Single substitutions in a minibinder against a sucrose phosphatase-like protein

The target was a sucrose phosphatase-like domain-containing protein from Pseudomonadota.

Target sequence: MGSEIYHLDANGVSYTTDRAWREVVSRGWSREDVRAVLGQVPDLVPQGPLEQRPHKLSYFGDAATARRVRGRLDAAGLAASIIHSHGRYLDVLPPAASKGTAVDHVRALYGLAEGNVFVAGDSGNDVEMLRVRRQAIIVANFSDDLATHAALGHSYVARASHARGVIEGVAHFRKTPVHAG

Starting binder: MLEELFRRLRKALRIADRNGRPLSKNRDRDDSMSALVILPDPERADRERFHVSVFFDDPLFAFSLS

This is the structural model for those sequences.
Amino acid sequence: MGSEIYHLDANGVSYTTDRAWREVVSRGWSREDVRAVLGQVPDLVPQGPLEQRPHKLSYFGDAATARRVRGRLDAAGLAASIIHSHGRYLDVLPPAASKGTAVDHVRALYGLAEGNVFVAGDSGNDVEMLRVRRQAIIVANFSDDLATHAALGHSYVARASHARGVIEGVAHFRKTPVHAG
Amino acid sequence: MLEELFRRLRKALRIADRNGRPLSKNRDRDDSMSALVILPDPERADRERFHVSVFFDDPLFAFSLS
């Protein structure tokens, strides 16, 4: 979902929060007002406490419940993004939080051009990120909720799964087949 | 040059996977990993940091390798 960004130190041992990103996603986010409205929605069941974050409220709910959540938040004038995935996960986030905008934030920190950025995904919650990038990769082990986007041909669909699929996609966009001849 | 770049990328993705798994422990939902890979220009690969960011469902973890 992209509600938090952490920077890992060079040794891979400790994390620090990206505070600038936290300020961005905090704008217009009324977490406790959102939570109170969602507490009134029937058939919306909170996920466990580890899924609840300062900038993410997570529930179980179906597609009909997701539409009711949208309606209730709109009626209350509360800005939020709603992500329904795997037919049962319902995540409510600040409107500024997404995987795509989190990628943009990190790209800007490093001062990188679009041609130096690759994104890879495996599920329907990656569509927003994949759709907006020039160099987008779908790994072979993608879930069924990504199939419609994969068929459009915007993203490179790898033959390999997991990390090998990411590397295959990077090689594709760099036009770096092994120069075997 | 390109082989070294892909070796670094493979290493970076293994490190990201290893460091992300403990953070998702005891969650109500399956782990999901999306990758963001940021590479230097090929002509600068030996001189620049290799930036990788990985999503583990929600949080983005960003790091650099030299």

All structures and effects on binding were computed rather than measured, and they may be mistaken.

1. The first mutant carried p.Arg10Glu, in the binder's helix, where the arginine had rested against target Ile167. It was predicted to strengthen binding and replaced the starting design as the reference. Glu10 lay against target Ala163, and binder Glu3 gained a salt bridge to target Arg164. Reversing a positive charge near that arginine probably let the helix settle differently.

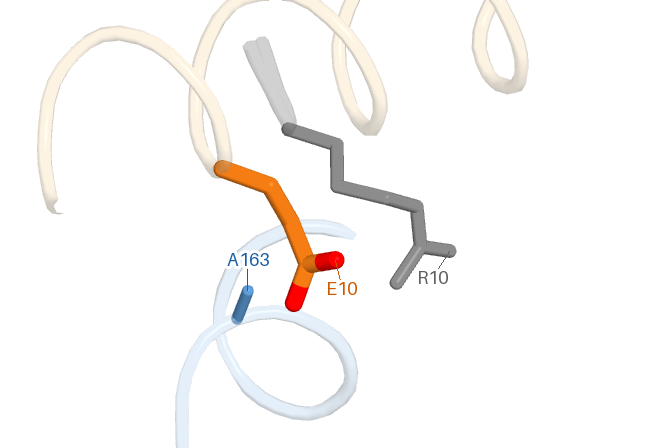
The p.Arg10Glu site near target Ala163, with the old binder overlaid on the new pose, the old side chain gray, the new one orange and target residues blue. Here and below, any dashes link polar atoms that lie close in one sampled model; a bond that most other predictions lack is treated as absent in the text.

2. Next, p.Glu3Gln neutralized the binder glutamate that paired with target Arg164. Predicted binding weakened greatly, and the reference stayed. Gln3 found no lasting partner, and binder Leu5 and Phe6 lost contacts with the target helix. Glutamine has nearly the shape of glutamate, so the charge was probably what mattered.

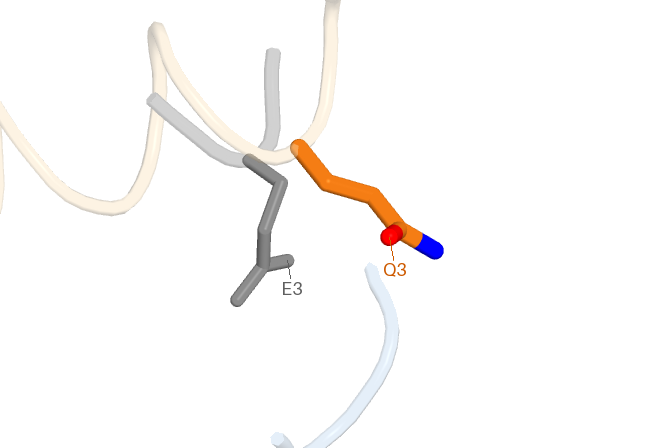
The p.Glu3Gln site, with the old binder overlaid on the new pose and no target residue near enough to draw.

3. The change p.Ala35Tyr fell in the binder's first strand, where alanine touched target Lys99 and Met129 and made a backbone hydrogen bond with Ala120. This mutant was predicted to weaken binding and was dropped. Tyr35 kept the bond and leaned on target Ala120 and Val166, but the salt bridge to Arg164 disappeared. The ring may have been too bulky to fit without disturbing the binder's helix.

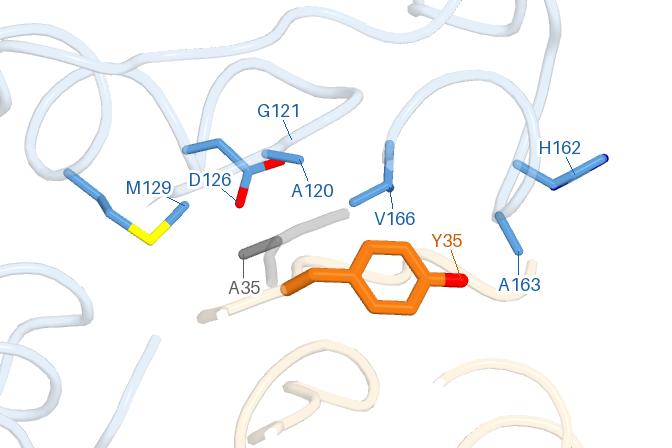
The p.Ala35Tyr site among target residues including Ala120, Met129 and Val166.

4. In the binder's last strand, p.Phe63His replaced a ring that sat against target Leu8. The prediction was for stronger binding, so this became the reference. His63 still touched Leu8, while binder Met33 gained a backbone hydrogen bond with target Asp122 and binder Val37 met target Phe118. A smaller, more polar ring may have suited this spot, though the local contacts did not explain the gain.

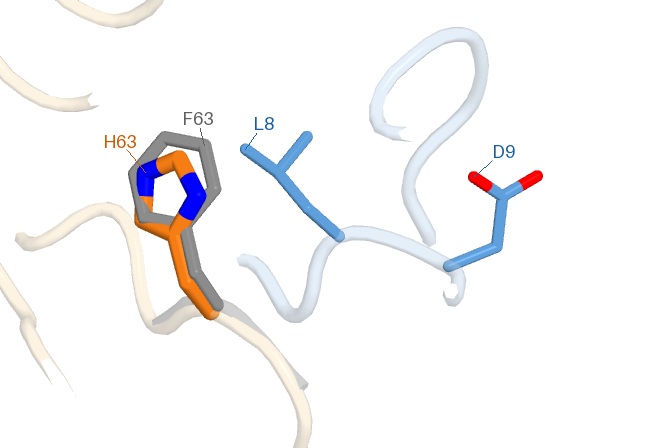
The p.Phe63His site beside target Leu8 and Asp9.

5. With p.Asn19Arg, a long, charged side chain replaced a helix residue that lay against target Tyr15. Binding was predicted to weaken, and the change was not kept. Arg19 retained that contact and hydrogen-bonded to the backbone of target Gly12 and Val13, but binder Leu2 and Leu5 lost hydrophobic contacts. The new bonds perhaps came at the expense of the helix's far end.

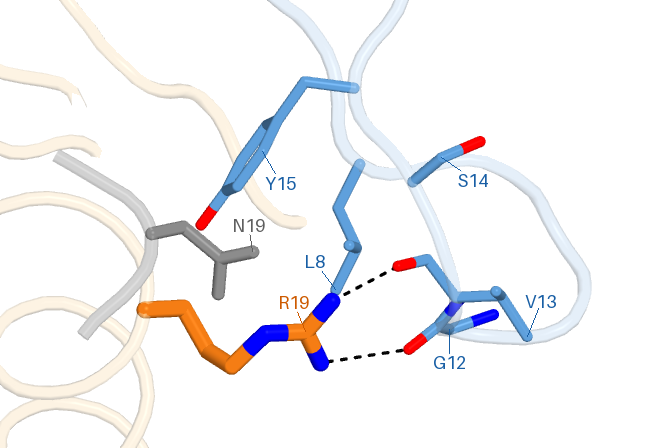
The p.Asn19Arg site near target Gly12, Val13 and Tyr15, with the old binder overlaid on the new pose.

6. Just before the binder's last strand, p.Pro59Arg removed a proline resting on target Tyr6. The reference stood, because the mutant was predicted to weaken binding. Arg59 reached target Glu4, Tyr6 and Arg53, putting its positive charge close to that of Arg53. Repulsion and the loss of proline's rigidity were both plausible causes.

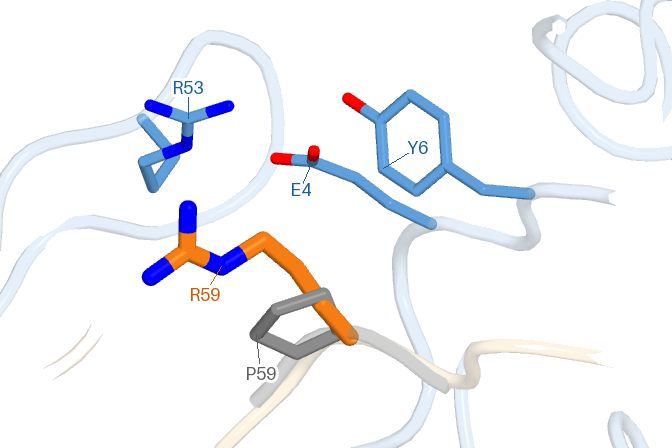
The p.Pro59Arg site with target Glu4, Tyr6 and Arg53.

7. Another loop proline, which only grazed target Asn116, was exchanged in p.Pro40Ile. A large weakening of binding was predicted, and the mutant was discarded. It could not be placed reliably on the target, so its contacts offered no explanation. The proline may have mattered for shaping the backbone after the first strand.

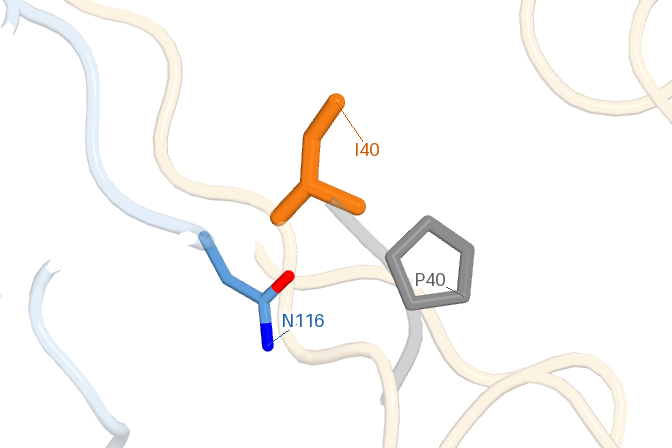
The p.Pro40Ile site near target Asn116, with the mutant overlaid on the earlier design's pose.

8. Then p.Ala35Gly removed the methyl group from the strand residue whose backbone paired with target Ala120. This was predicted to weaken binding severely and was set aside. The backbone bond survived, but binder Ser24 and Lys25 lost contacts with target Glu51 and Leu50. Glycine probably made the strand too flexible. Together with the tyrosine result, this suggested a close fit around alanine.

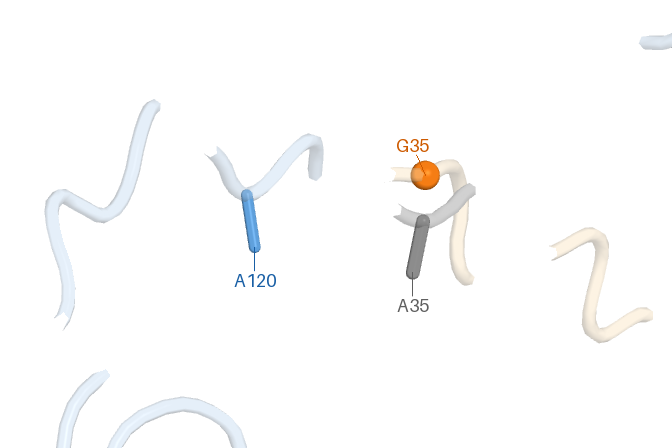
The p.Ala35Gly site opposite target Ala120.

9. In the binder's second strand, p.Phe55Tyr added a hydroxyl to a ring nestled against target Lys99, Ala102 and Val103. Predicted binding became much weaker, so phenylalanine stayed. Tyr55 hydrogen-bonded to the backbone of Lys99 and touched target Gly2, but left Ala102 and Val103. Accommodating the hydroxyl apparently drew the ring off its hydrophobic seat.

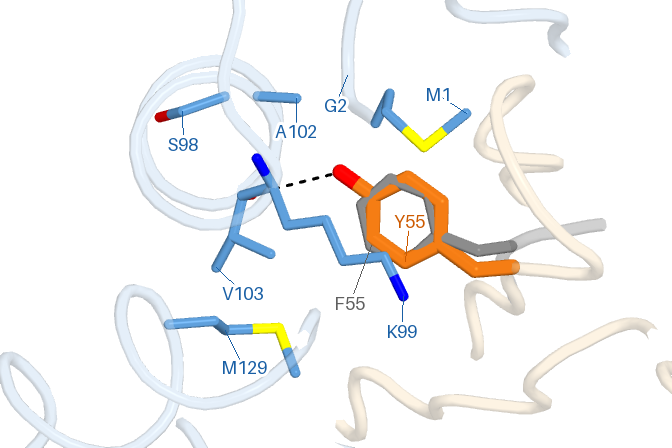
The p.Phe55Tyr site with target residues including Gly2, Lys99, Ala102 and Val103.

10. The change p.Arg47Tyr altered a binder loop residue that merely brushed target Tyr110. It was predicted to weaken binding sharply and went no further. Tyr47 made no persistent contact with the target, and binder Phe6 and Leu9 came away from target Ala163. The local contacts did not account for so large an effect.

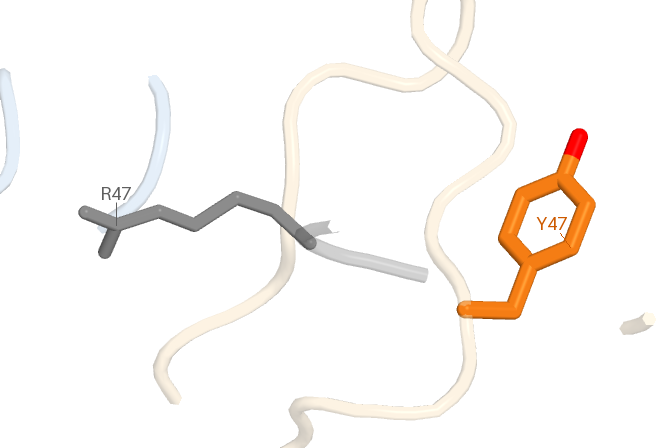
The p.Arg47Tyr site, with the old binder overlaid on the new pose and no target residue within drawing range.

11. At the binder's amino terminus, p.Met1Gln replaced a methionine in faint contact with target Arg174. The reference was retained, as far weaker binding was predicted. Gln1 held on to nothing in the target, and the distant binder residues Ser24 and Lys25 lost contacts. Why such a peripheral residue mattered remained unclear.

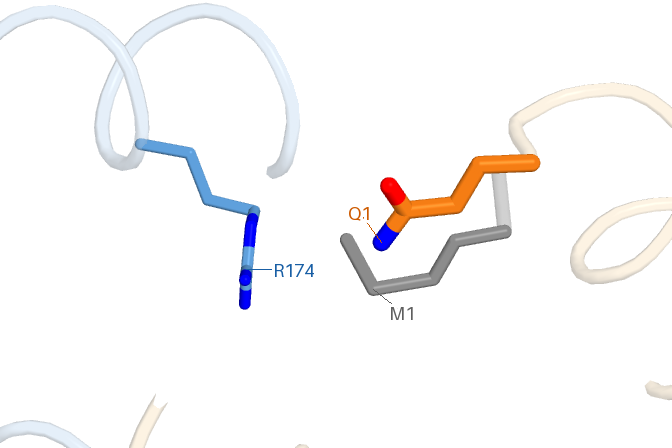
The p.Met1Gln site near target Arg174.

12. In p.Lys25Phe, an aromatic ring replaced a binder loop lysine that lay against target Leu50 and hydrogen-bonded through its backbone to Glu51. The mutant was predicted to weaken binding drastically and was rejected. No dependable pose emerged. A ring might seem a natural partner for leucine, but the loop may have needed a flexible, polar side chain.

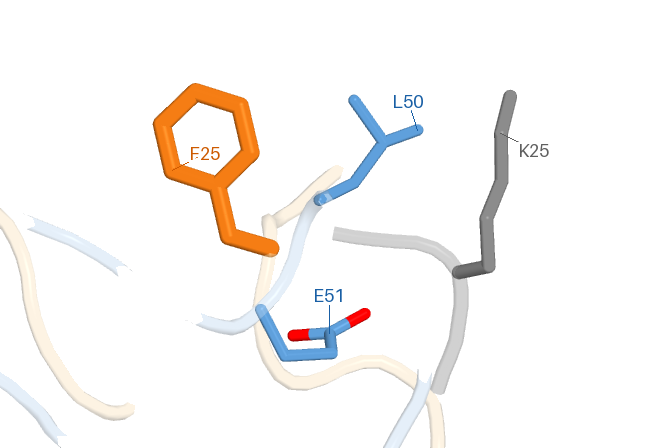
The p.Lys25Phe site by target Leu50 and Glu51, with the mutant overlaid on the earlier design's pose.

13. With p.Ala35Ser, the binder alanine paired with target Ala120 acquired a hydroxyl. The predicted result was a steep weakening of binding, and the reference held. The pose shifted: Ser35 hydrogen-bonded to target Lys99 and Asp126 and touched Met129, but lost the backbone pairing. The hydroxyl may have pulled the strand out of register. Larger, smaller and more polar replacements had thus all fared worse than alanine.

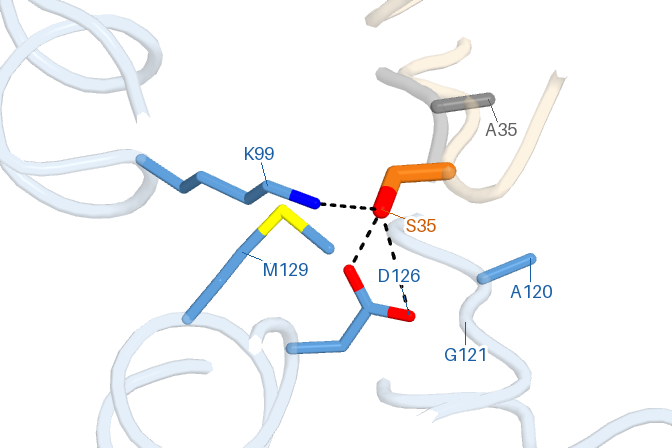
The p.Ala35Ser site with target residues including Lys99, Ala120, Asp126 and Met129.

14. Further along that strand, p.Ile38Val shortened a side chain that touched target Arg107, Tyr110 and Leu112. This was predicted to strengthen binding and became the reference. Val38 sat against target Leu112 and Asn116, while binder Arg44 gained hydrogen bonds to the backbone of target Tyr110 and Gly111. Valine, still branched and well suited to a strand, probably let the following loop draw closer.

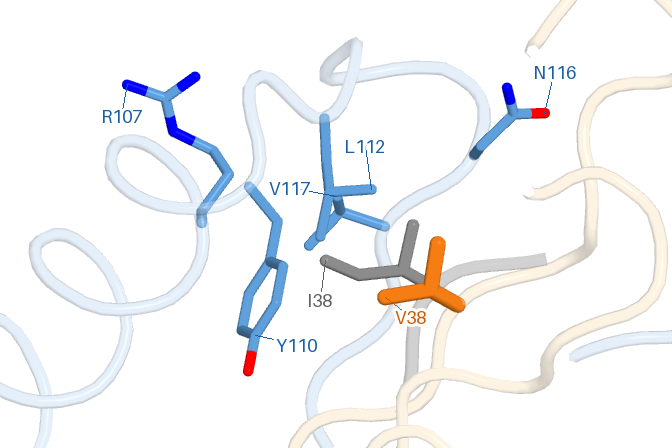
The p.Ile38Val site with target Arg107, Tyr110, Leu112, Asn116 and Val117.

15. Back in the binder's helix, p.Phe6Leu removed a ring spanning target Ala163, Arg164 and Ile167. Binding was predicted to weaken greatly, and the change was abandoned. Leu6 sat further along the target helix, against Ile167, Val170 and Ala171, and binder Glu3 lost its salt bridge. The broad ring had probably kept the two helices aligned.

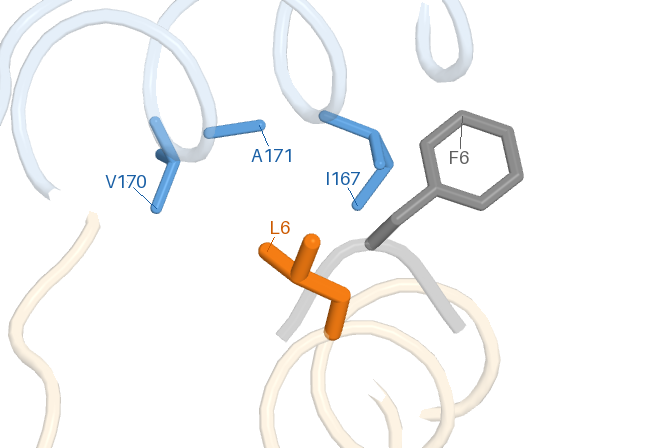
The p.Phe6Leu site with target Ile167, Val170 and Ala171, with the old binder overlaid on the new pose.

16. The change p.Leu39Met replaced a binder leucine that touched target Phe118, Val170 and Arg174 and paired through its backbone with Asn116. Weaker binding was predicted, so leucine remained. Met39 kept the other contacts and added a backbone hydrogen bond to Arg174, but lost Phe118. The unbranched chain seemingly filled this hydrophobic patch less well.

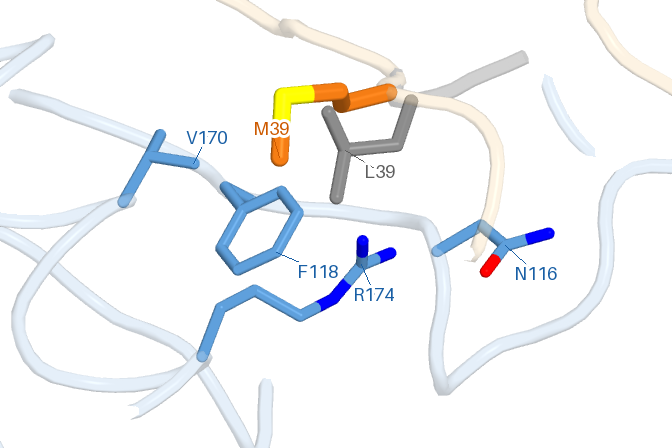
The p.Leu39Met site with target Asn116, Phe118, Val170 and Arg174.

17. The change p.Pro40Ile was tried again, now with Val38 in place and the proline making no stable target contact. It was predicted to weaken binding heavily and was not adopted. The pose shifted, and Ile40 took up contacts with target Asn116, Phe118 and Arg174 that had belonged to binder Leu39. The salt bridge to Arg164 was lost. Both attempts suggested that proline helped hold the strand in register.

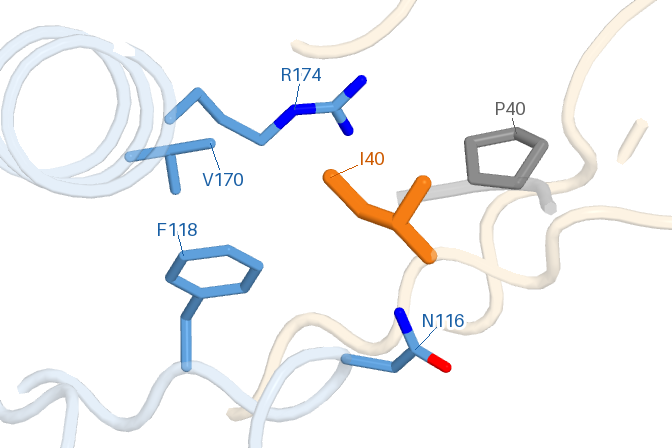
The p.Pro40Ile site with target Asn116, Phe118, Val170 and Arg174.

The best design was mutant 14, carrying p.Arg10Glu + p.Ile38Val + p.Phe63His. It was predicted to bind far more strongly than the starting design, with a confidently modelled interface.

Final binder: MLEELFRRLEKALRIADRNGRPLSKNRDRDDSMSALVVLPDPERADRERFHVSVFFDDPLFAHSLS

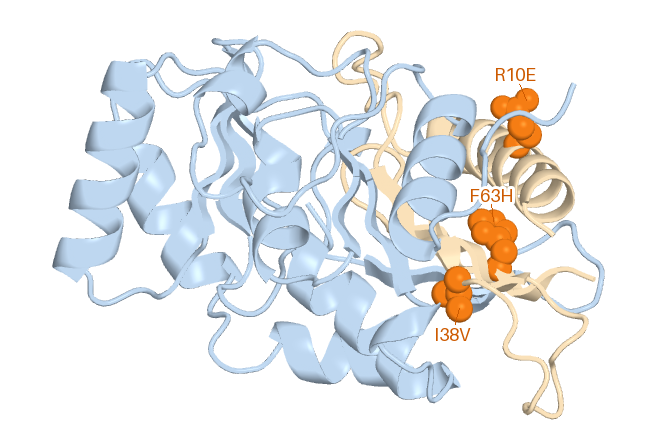
The whole final complex, with the target pale blue, the binder pale orange and the side chains that differ from the start as orange spheres.

The predictions favored a binder that paired backbone to backbone with two target strands, around Phe118 to Ala120 and Glu4 to Leu8, and laid a helix along target Ala163 to Ala171. In that helix, they favored a negative charge at binder position 3 facing target Arg164, an aromatic ring at 6, glutamate over arginine at 10 and asparagine over arginine at 19.

In and around the binder's strands, they favored a close fit: alanine at 35, valine at 38, leucine at 39 against target Phe118, phenylalanine at 55 against target Ala102 and Val103, and histidine at 63 beside target Leu8. They also favored keeping the binder's prolines at 40 and 59, along with Met1, Lys25 and Arg47, even where direct contact was slight.

They argued against hydroxyls at binder positions 35 and 55, glycine or a bulky ring at 35, and a positive charge beside target Arg53. Above all, the predictions disfavored new local contacts gained at the cost of the helix's alignment or the strand's register.